The target is an AMP-binding enzyme from Actinomycetes, and the sequence shown may be only one domain of it.

Target: MVHLGRLDHQVKVRGYRVELGEIEAALRAHPGVVDAVVLAIPGDDGEVELVAACTGEVGDTDEVLTALSARLPAYMVPRTVAAFDLLPLNQNGKVDRKALGATLAGAVR

Starting binder, a 72-residue minibinder: SLEEEVKELLEFLKEVVKIKGWKLVEVEIEKYRDEYGEYAVIDLEFIDKNGKPRKYTLYVDEDGYYYLEANN

The predicted pose of the binder on its target:
């Protein structure tokens, strides 16, 4: 094994990737959801807050959160889920996190 | 690339915290490589709207998956 990064950092980076993917997959599995992205942002209390955006015919986003709570540990359930017609995209066609995060952070008070 | 993802994430976090009245005041980046690719561990310090320091660690891989860990 040649010159790996620090093991504790490696475990966290790779574990978080799996965790976020699981949340997004659970969102995409919900009826009516087409696409989903989950963002971690600083919370007002100095902790970490998860916020989610999804597209599709989502209906009541409180029902989405309830369904997630039944499937995921509490710390993986986003604080909010917002429904959009389209996710904002950057010039490369990827989700524009800067645009999305500003909107989501403004909606969460 | 990891460098592009780090840049994008820092801009994203600055915008998010600006809405809260916070400011990003310190960034310290360390880069690593493992069998899956490159990743970065980034120490972040913000000053909140009340002047209190708020510290986080940002973990990001070269594909842009990321998370924050609170260190307060």
């Amino acid at each position: 094994m040649v010159h790996l990064g620090r093991l504790d950092h490696q475990v966290k980076v790779r574990g978080y990737r799996v965790e976020l993917g699981e949340i997004e997959a659970a969102l995409r599995a919900h009826p009516g959801v087409v696409d989903a992205v989950v963002l971690a942002i600083p919370g007002d209390d100095g902790e970490v807050e998860l916020v989610a955006a999804c597209t599709g015919e989502v209906g009541d986003t409180d029902e989405v959160l309830t369904a997630l709570s039944a499937r995921l540990p509490a710390y993986m359930v986003p604080r909010t889920v917002a429904a959009f017609d389209l996710l904002p995209l950057n010039q490369n066609g990827k989700v524009d996190r800067k645009a999305l995060g500003a909107t989501l952070a403004g909606a969460v008070r | 690339s990891l460098e592009e993802e780090v840049k994008e994430l820092l801009e994203f976090l600055k915008e998010v915290v600006k809405i809260k009245g916070w400011k990003l005041v310190e960034v310290e980046i360390e880069k690593y490589r493992d069998e899956y690719g490159e990743y970065a561990v980034i120490d972040l310090e913000f000053i909140d709207k009340n002047g209190k320091p708020r510290k986080y660690t940002l973990y990001v891989d070269e594909d842009g998956y990321y998370y924050l860990e609170a260190n307060n």

Every structure and every effect described here was computed by a structure prediction model, not measured, and real binding may differ.

The first mutant carried I19Y/D34Q. On the binder's first helix, Ile19 made only light contact with the target's Ala102 and Ala105. Asp34, in a loop, lay against the target's Gln10 and formed a salt bridge with its Arg14. Predicted binding was unchanged, so the starting binder remained the working design. Tyr19 rested on Ala102, while Gln34 kept only slight contact with Arg6 and Gln10. An uncharged glutamine cannot replace a salt bridge, but with two substitutions made together, a loss at one site could be hidden by a gain at the other.

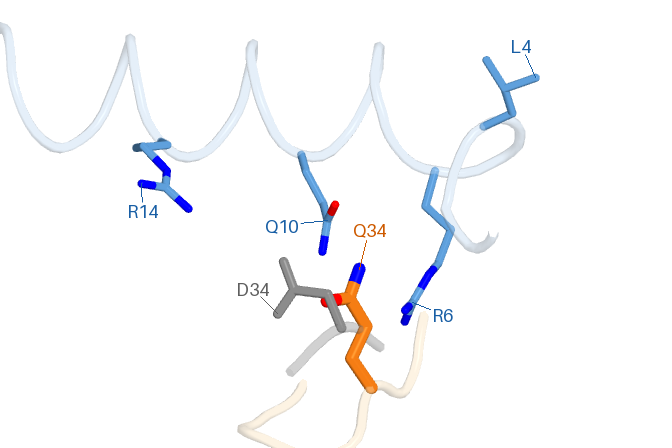
D34Q with target residues Leu4, Arg6, Gln10 and Arg14; the old side chain is gray, the new one orange and the target's residues blue. Only one of the repeated predictions is pictured each time, with dashes for its possible hydrogen bonds; the discussion ignores those that don't recur across predictions.

The next mutant was Y32I. Tyr32 sits on the binder's first strand, where its ring lay against the target's Gly5, Arg6 and His9. The calculation found the substitution tolerated, with no real change in affinity expected, and the working design stayed as it was. Ile32 touched only Arg6, and the nearby Asp34 lost its salt bridge with Arg14. The aromatic ring was probably contributing little here, since a smaller greasy side chain served about as well.

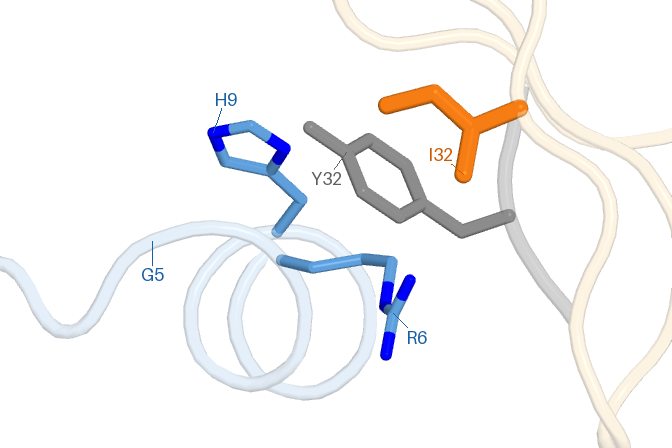
Y32I beside target residues Gly5, Arg6 and His9.

Y32F/Y65P returned to position 32 and added a change on the fourth strand, where the binder's Tyr65 lay against the target's Arg17. The pair was predicted to be severely damaging and was dropped. The model found no reliable placement for this mutant, so there are no new contacts to interpret. Proline is a plausible culprit, because it fits poorly into a strand and has no backbone N–H to offer, but the pair was not separated.

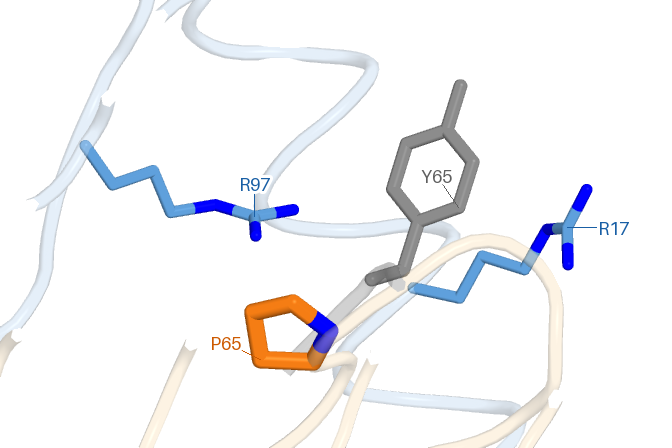
Y65P laid onto the earlier design's pose, with target residues Arg17 and Arg97.

V17F/Y39W enlarged two side chains. Val17, on the first helix, touched the target's Pro42. Tyr39, on the second strand, packed against His9, Gln10 and Val13, and its side chain hydrogen-bonded to the backbone of Arg6. Computed binding went down sharply, and the working design was kept. Phe17 still met Pro42, and Trp39 still covered Arg6, His9 and Gln10, though without the hydrogen bond. Those contacts don't account for so large a drop; the added bulk may have strained the fit.

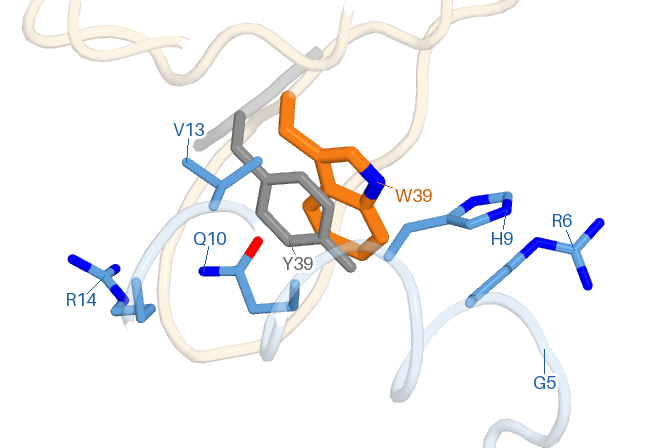
Y39W with target residues Gly5, Arg6, His9, Gln10, Val13 and Arg14.

Y59A/Y66K replaced two tyrosines. Tyr59, on the third strand, lay over the target's Lys12, Val13 and Tyr16. Tyr66, on the fourth, packed on Ala40 and used its side chain to hydrogen-bond to that residue's backbone. The calculation strongly disfavored this mutant, and neither substitution was kept. Ala59 had no lasting contact with the target, the binder shifted, and Lys66 ended up near Arg6. Two positive charges repel, which may have added to the cost of losing both rings.

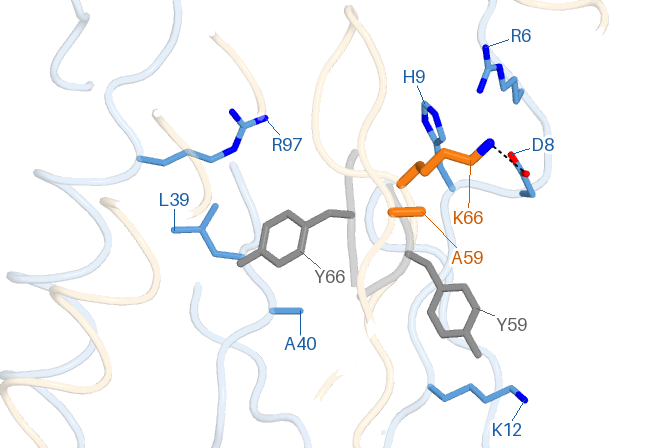
Y59A and Y66K with target residues Arg6, Asp8, His9, Lys12, Leu39, Ala40 and Arg97.

In L13V/Y56E, the first substitution trimmed a helix residue that lightly touched the target's Ala40 and Pro42. The second replaced Tyr56, a third-strand residue packed among Pro42, Gly46, Glu47 and Val48, whose side chain also hydrogen-bonded to the backbone of Gly46 and Glu47. A large loss of affinity was expected, and the working design did not change. No dependable pose emerged. An acidic side chain placed near the target's Glu47 would be repelled, a likely part of the problem.

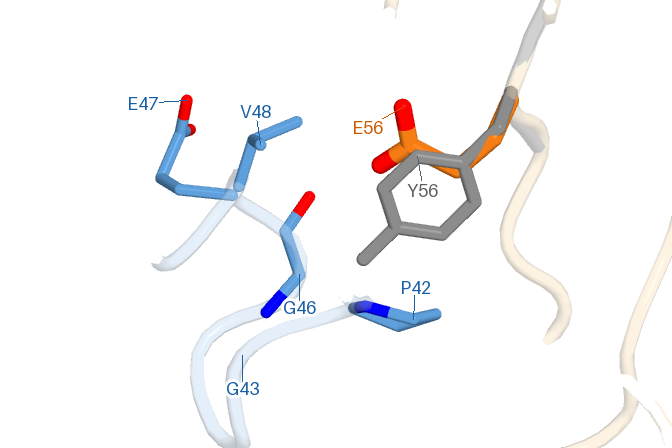
Y56E laid onto the earlier design's pose, with target residues Pro42, Gly43, Gly46, Glu47 and Val48.

Y32N/Y39V removed two aromatic rings facing the same part of the target: Tyr32 by Gly5, Arg6 and His9, and Tyr39 by His9, Gln10 and Val13, with its hydrogen bond to the Arg6 backbone. Predicted binding held level, and the tyrosines stayed in the working design. Neither Asn32 nor Val39 kept a steady contact with the target. That suggests this edge of the interface was adding little to the computed affinity.

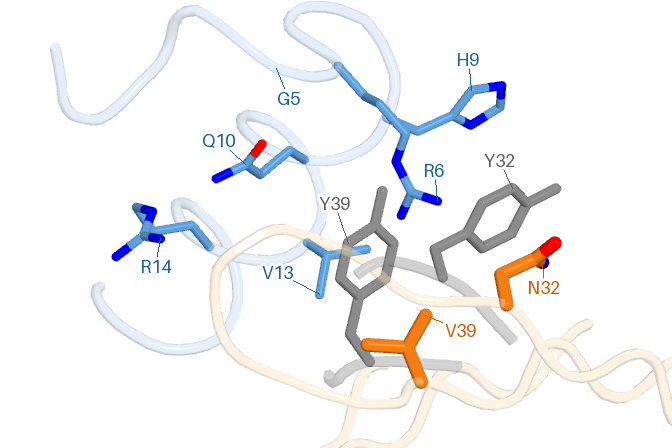
Y32N and Y39V with target residues Gly5, Arg6, His9, Gln10, Val13 and Arg14.

E38Q/Y56E tested glutamate at position 56 with a different partner. Glu38, on the second strand, had only a slight contact with the target's Arg14; Tyr56 held its place around Pro42 and Glu47. The pair was predicted to be damaging and was not adopted. Gln38 made no steady contact. Glu56 kept Pro42 but lost the rest, and neighboring Arg54 let go of Asp45 and Gly46. Once more, negative charge beside Glu47 is a reasonable explanation.

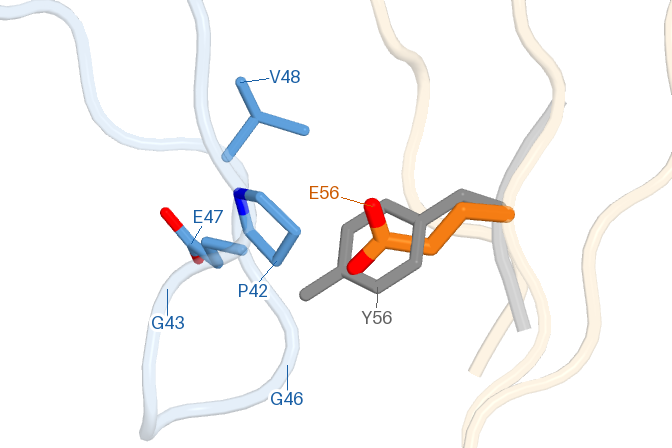
Y56E with target residues Pro42, Gly43, Gly46, Glu47 and Val48.

Y36D/Y66W changed a loop tyrosine that lay on the target's Arg14, along with Tyr66, the strand residue bound to Ala40. Predicted binding was greatly reduced, so both tyrosines stayed. The binder moved: Trp66 now sat against Arg97, while Phe12 on the helix lost Leu39 and Ile41. Asp36 only grazed His3, Gly5 and Arg6. Tryptophan may simply have been too large for the space near Ala40, though Y36D cannot be cleared of blame.

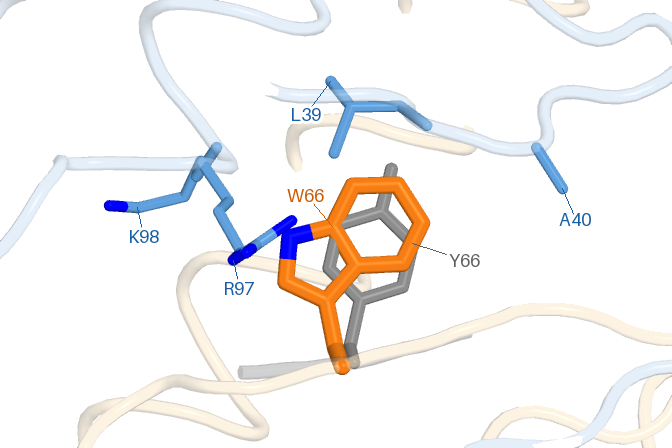
Y66W with the old binder laid onto the new pose, showing target residues Leu39, Ala40, Arg97 and Lys98.

F46L/D61Q came next. Phe46, on the second strand, rested on the target's Pro42, and Asp61, on the third, formed salt bridges with Arg14 and Arg17. The calculation showed no meaningful difference, and the working design carried on without either substitution. Leu46 still covered Pro42. Gln61 packed on Val13 and hydrogen-bonded to Arg17. Each replacement kept some of the old chemistry, greasy in one case and polar in the other, which may be why the pair was tolerated.

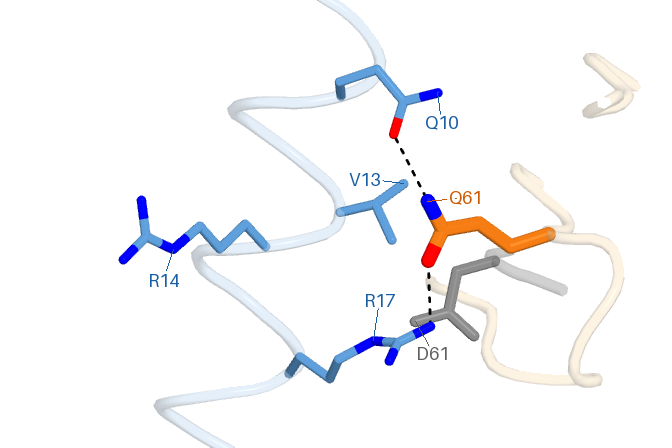
D61Q with target residues Gln10, Val13, Arg14 and Arg17.

E5L/Y36D combined a helix substitution with one in the loop. Glu5 formed salt bridges with the target's Lys94 and Arg97, and Tyr36 lay on Arg14. The mutant was expected to have reduced affinity and was set aside. The pose shifted, and neither Leu5 nor Asp36 had a steady contact. Leucine cannot pair with the positive charges that Glu5 had been meeting, a probable cost, although the two effects remain tangled.

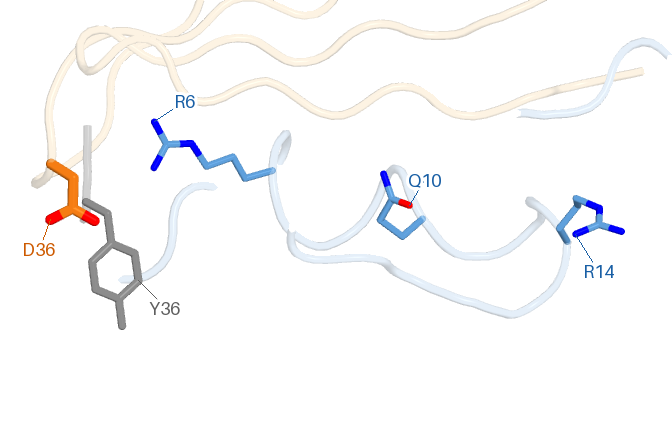
Y36D with target residues Arg6, Gln10 and Arg14.

E11D shortened an acidic side chain on the helix. Glu11 had a light contact with the target's Lys98. Predicted affinity stayed where it was, and Glu11 was retained. Asp11 touched Lys98 just as lightly. The negative charge was preserved, so little had changed chemically.

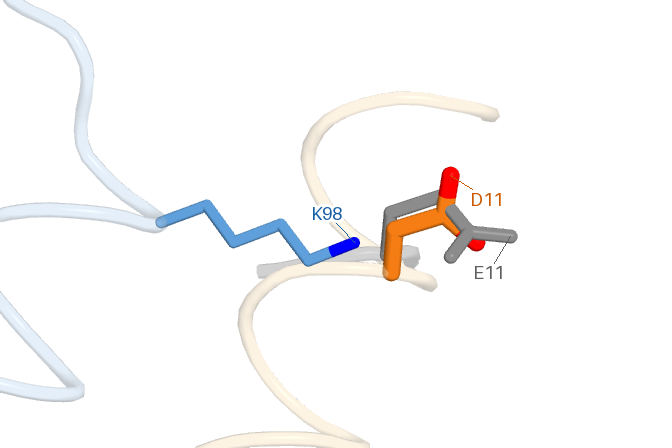
E11D facing target residue Lys98.

F12Y/D61E altered a central helix residue. Phe12 was packed among the target's Leu39, Ile41, Arg97, Lys98 and Gly101, while Asp61 paired with Arg14 and Arg17. Computed binding went down, and the working design was kept. Tyr12 retained all of the packing and even gained a side-chain hydrogen bond to the backbone of Ala40, while Glu61 moved its salt bridge to Arg6. The added hydroxyl may be costly to bury in a mostly greasy spot.

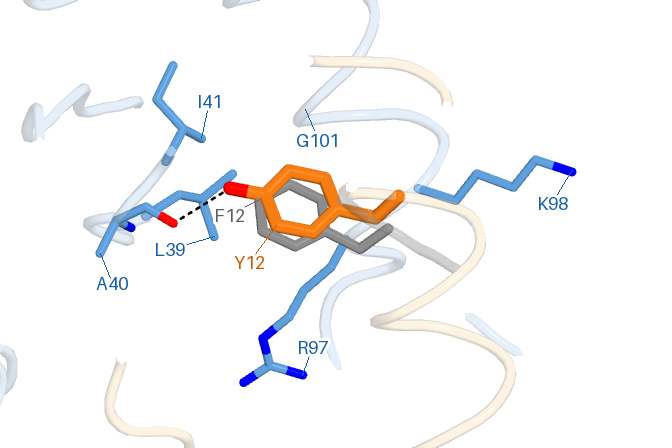
F12Y, from the mutant with D61E, among target residues Leu39, Ala40, Ile41, Arg97, Lys98 and Gly101.

F12Y was then made alone, with Phe12 starting from the same packed position. By itself it was predicted to be highly damaging, so phenylalanine stayed. Tyr12 again kept its neighbors and gained the Ala40 hydrogen bond, but Tyr67 on the fourth strand lost Ala40 and Leu50. This isolates the substitution as harmful in the calculation. The contacts at position 12 don't show why; the buried hydroxyl remains the simplest guess.

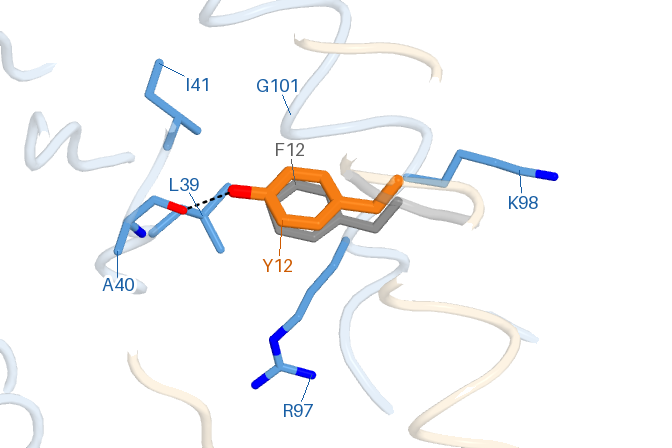
F12Y as a single substitution, with target residues Leu39, Ala40, Ile41, Arg97, Lys98 and Gly101.

E8D/F12H put histidine at the same position and shortened Glu8, whose side chain hydrogen-bonded to the target's Asn90. The pair was disfavored by the calculation, and neither change was carried forward. Asp8 lost its contact. His12 held on to Arg97, Lys98 and Gly101, with a hydrogen bond to the Arg97 backbone, but gave up Leu39 and Ile41. A smaller, more polar ring is probably a poorer match for those greasy residues.

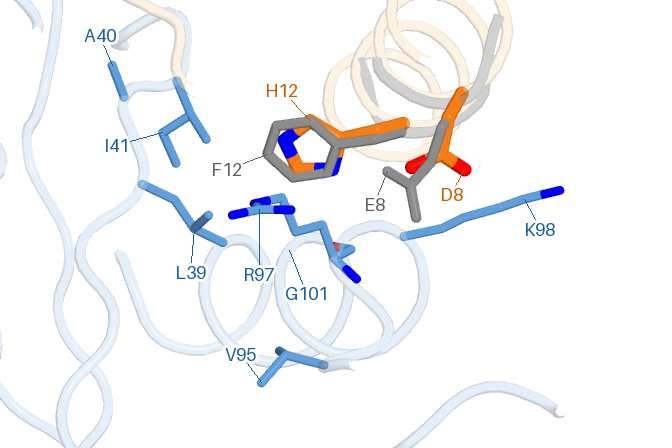
E8D and F12H with target residues Leu39, Ala40, Ile41, Val95, Arg97, Lys98 and Gly101.

Y65G revisited the fourth-strand tyrosine lying on the target's Arg17, this time as a single substitution. It was predicted to be advantageous, and Gly65 entered the working design. The glycine itself made only slight contact with Val13 and Arg17. Elsewhere, Val16 reached Ala105, Tyr59 reached His9 and Tyr67 reached Lys12, while Asp34 lost its salt bridge. Removing a bulky side chain may have let its neighbors settle closer.

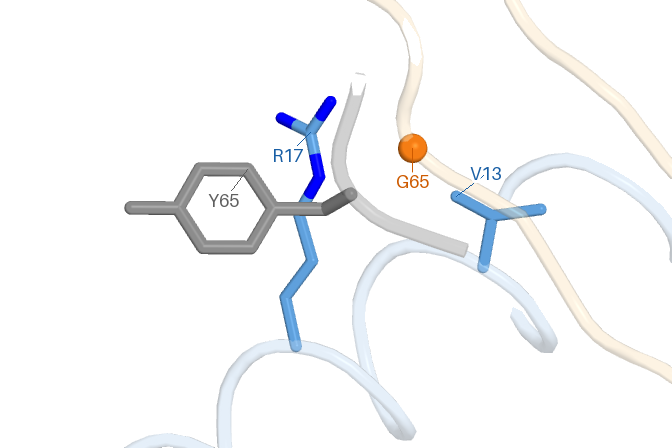
Y65G with target residues Val13 and Arg17.

D63Y/Y66F was built on the design with Gly65. Asp63, in a loop, made light contact with the target's Arg17 and Lys94. Tyr66 packed on Ala40 and Arg97, with its side chain hydrogen-bonded to the Ala40 backbone. Computed binding improved again, and both substitutions were carried forward. The binder shifted: Tyr63 lay on Arg6, Phe66 packed on His9 and Leu20, and the backbone of residue 66 hydrogen-bonded with the backbones of Asp8 and Gln10. Losing the hydroxyl probably suited Phe66's new greasy contact, but the gain belongs to the pair.

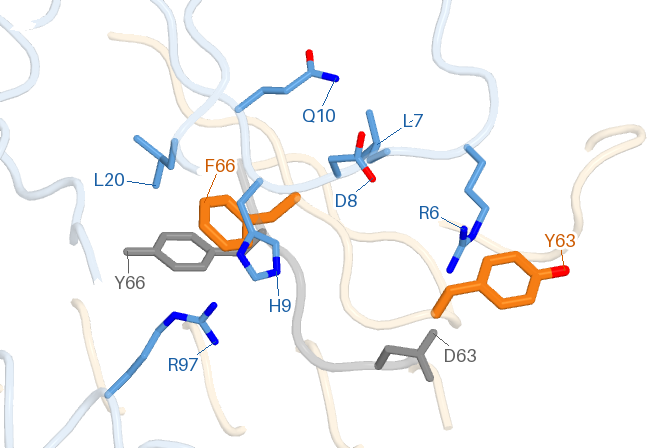
D63Y and Y66F with target residues Arg6, Leu7, Asp8, His9, Gln10, Leu20 and Arg97.

E11D was tried again in this updated design, where Glu11 still touched the target's Lys98 only lightly. Predicted binding was unchanged, and Glu11 stayed. Asp11 made the same faint contact, and Val16 lost its contact with Ala105. As before, the charge was conserved.

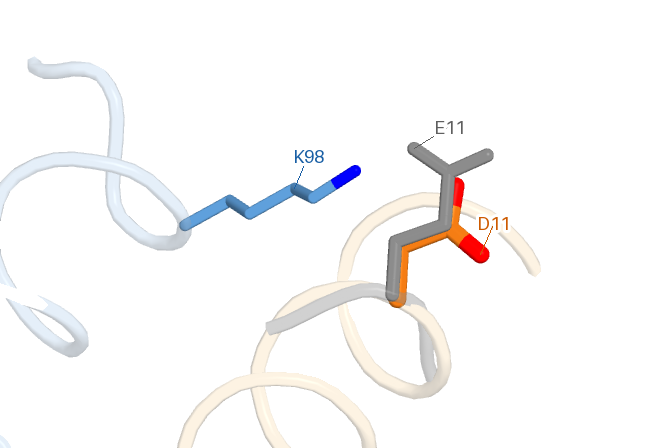
E11D in the updated design, facing target residue Lys98.

The best design overall was therefore the starting binder with D63Y/Y65G/Y66F.

Final binder: SLEEEVKELLEFLKEVVKIKGWKLVEVEIEKYRDEYGEYAVIDLEFIDKNGKPRKYTLYVDEYGGFYLEANN

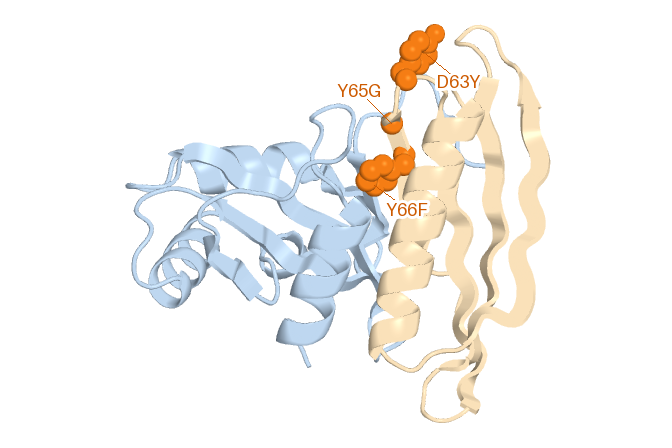
The whole final complex, with the target pale blue, the binder pale orange and the side chains that differ from the start shown as orange spheres.

For this target, the predictions favor a greasy, aromatic anchor on the binder's helix. Position 12 wants phenylalanine, set among Leu39, Ile41, Arg97, Lys98 and Gly101; tyrosine alone was costly, and histidine did poorly alongside E8D. Position 56 appears to want tyrosine against Pro42 and Glu47, since both pairs containing glutamate there lost affinity. Near Lys94, Arg97 and Lys98, acidic helix residues make sense: aspartate could stand in for glutamate at position 11, while losing the charge at position 5 coincided with a drop.

On the fourth strand, glycine is favored at position 65, and proline is best avoided. Phenylalanine at 66 is supported only together with tyrosine at 63, while lysine and tryptophan at 66 both appeared in badly weakened pairs. Positions 32 and 39 look more forgiving, as both tyrosines could go at once, though tryptophan at 39 came with a large loss beside V17F. Above all, the predictions warn against judging a substitution by its own new contacts: Tyr12 gained a hydrogen bond and lost ground, while Gly65 gave up packing and came out ahead.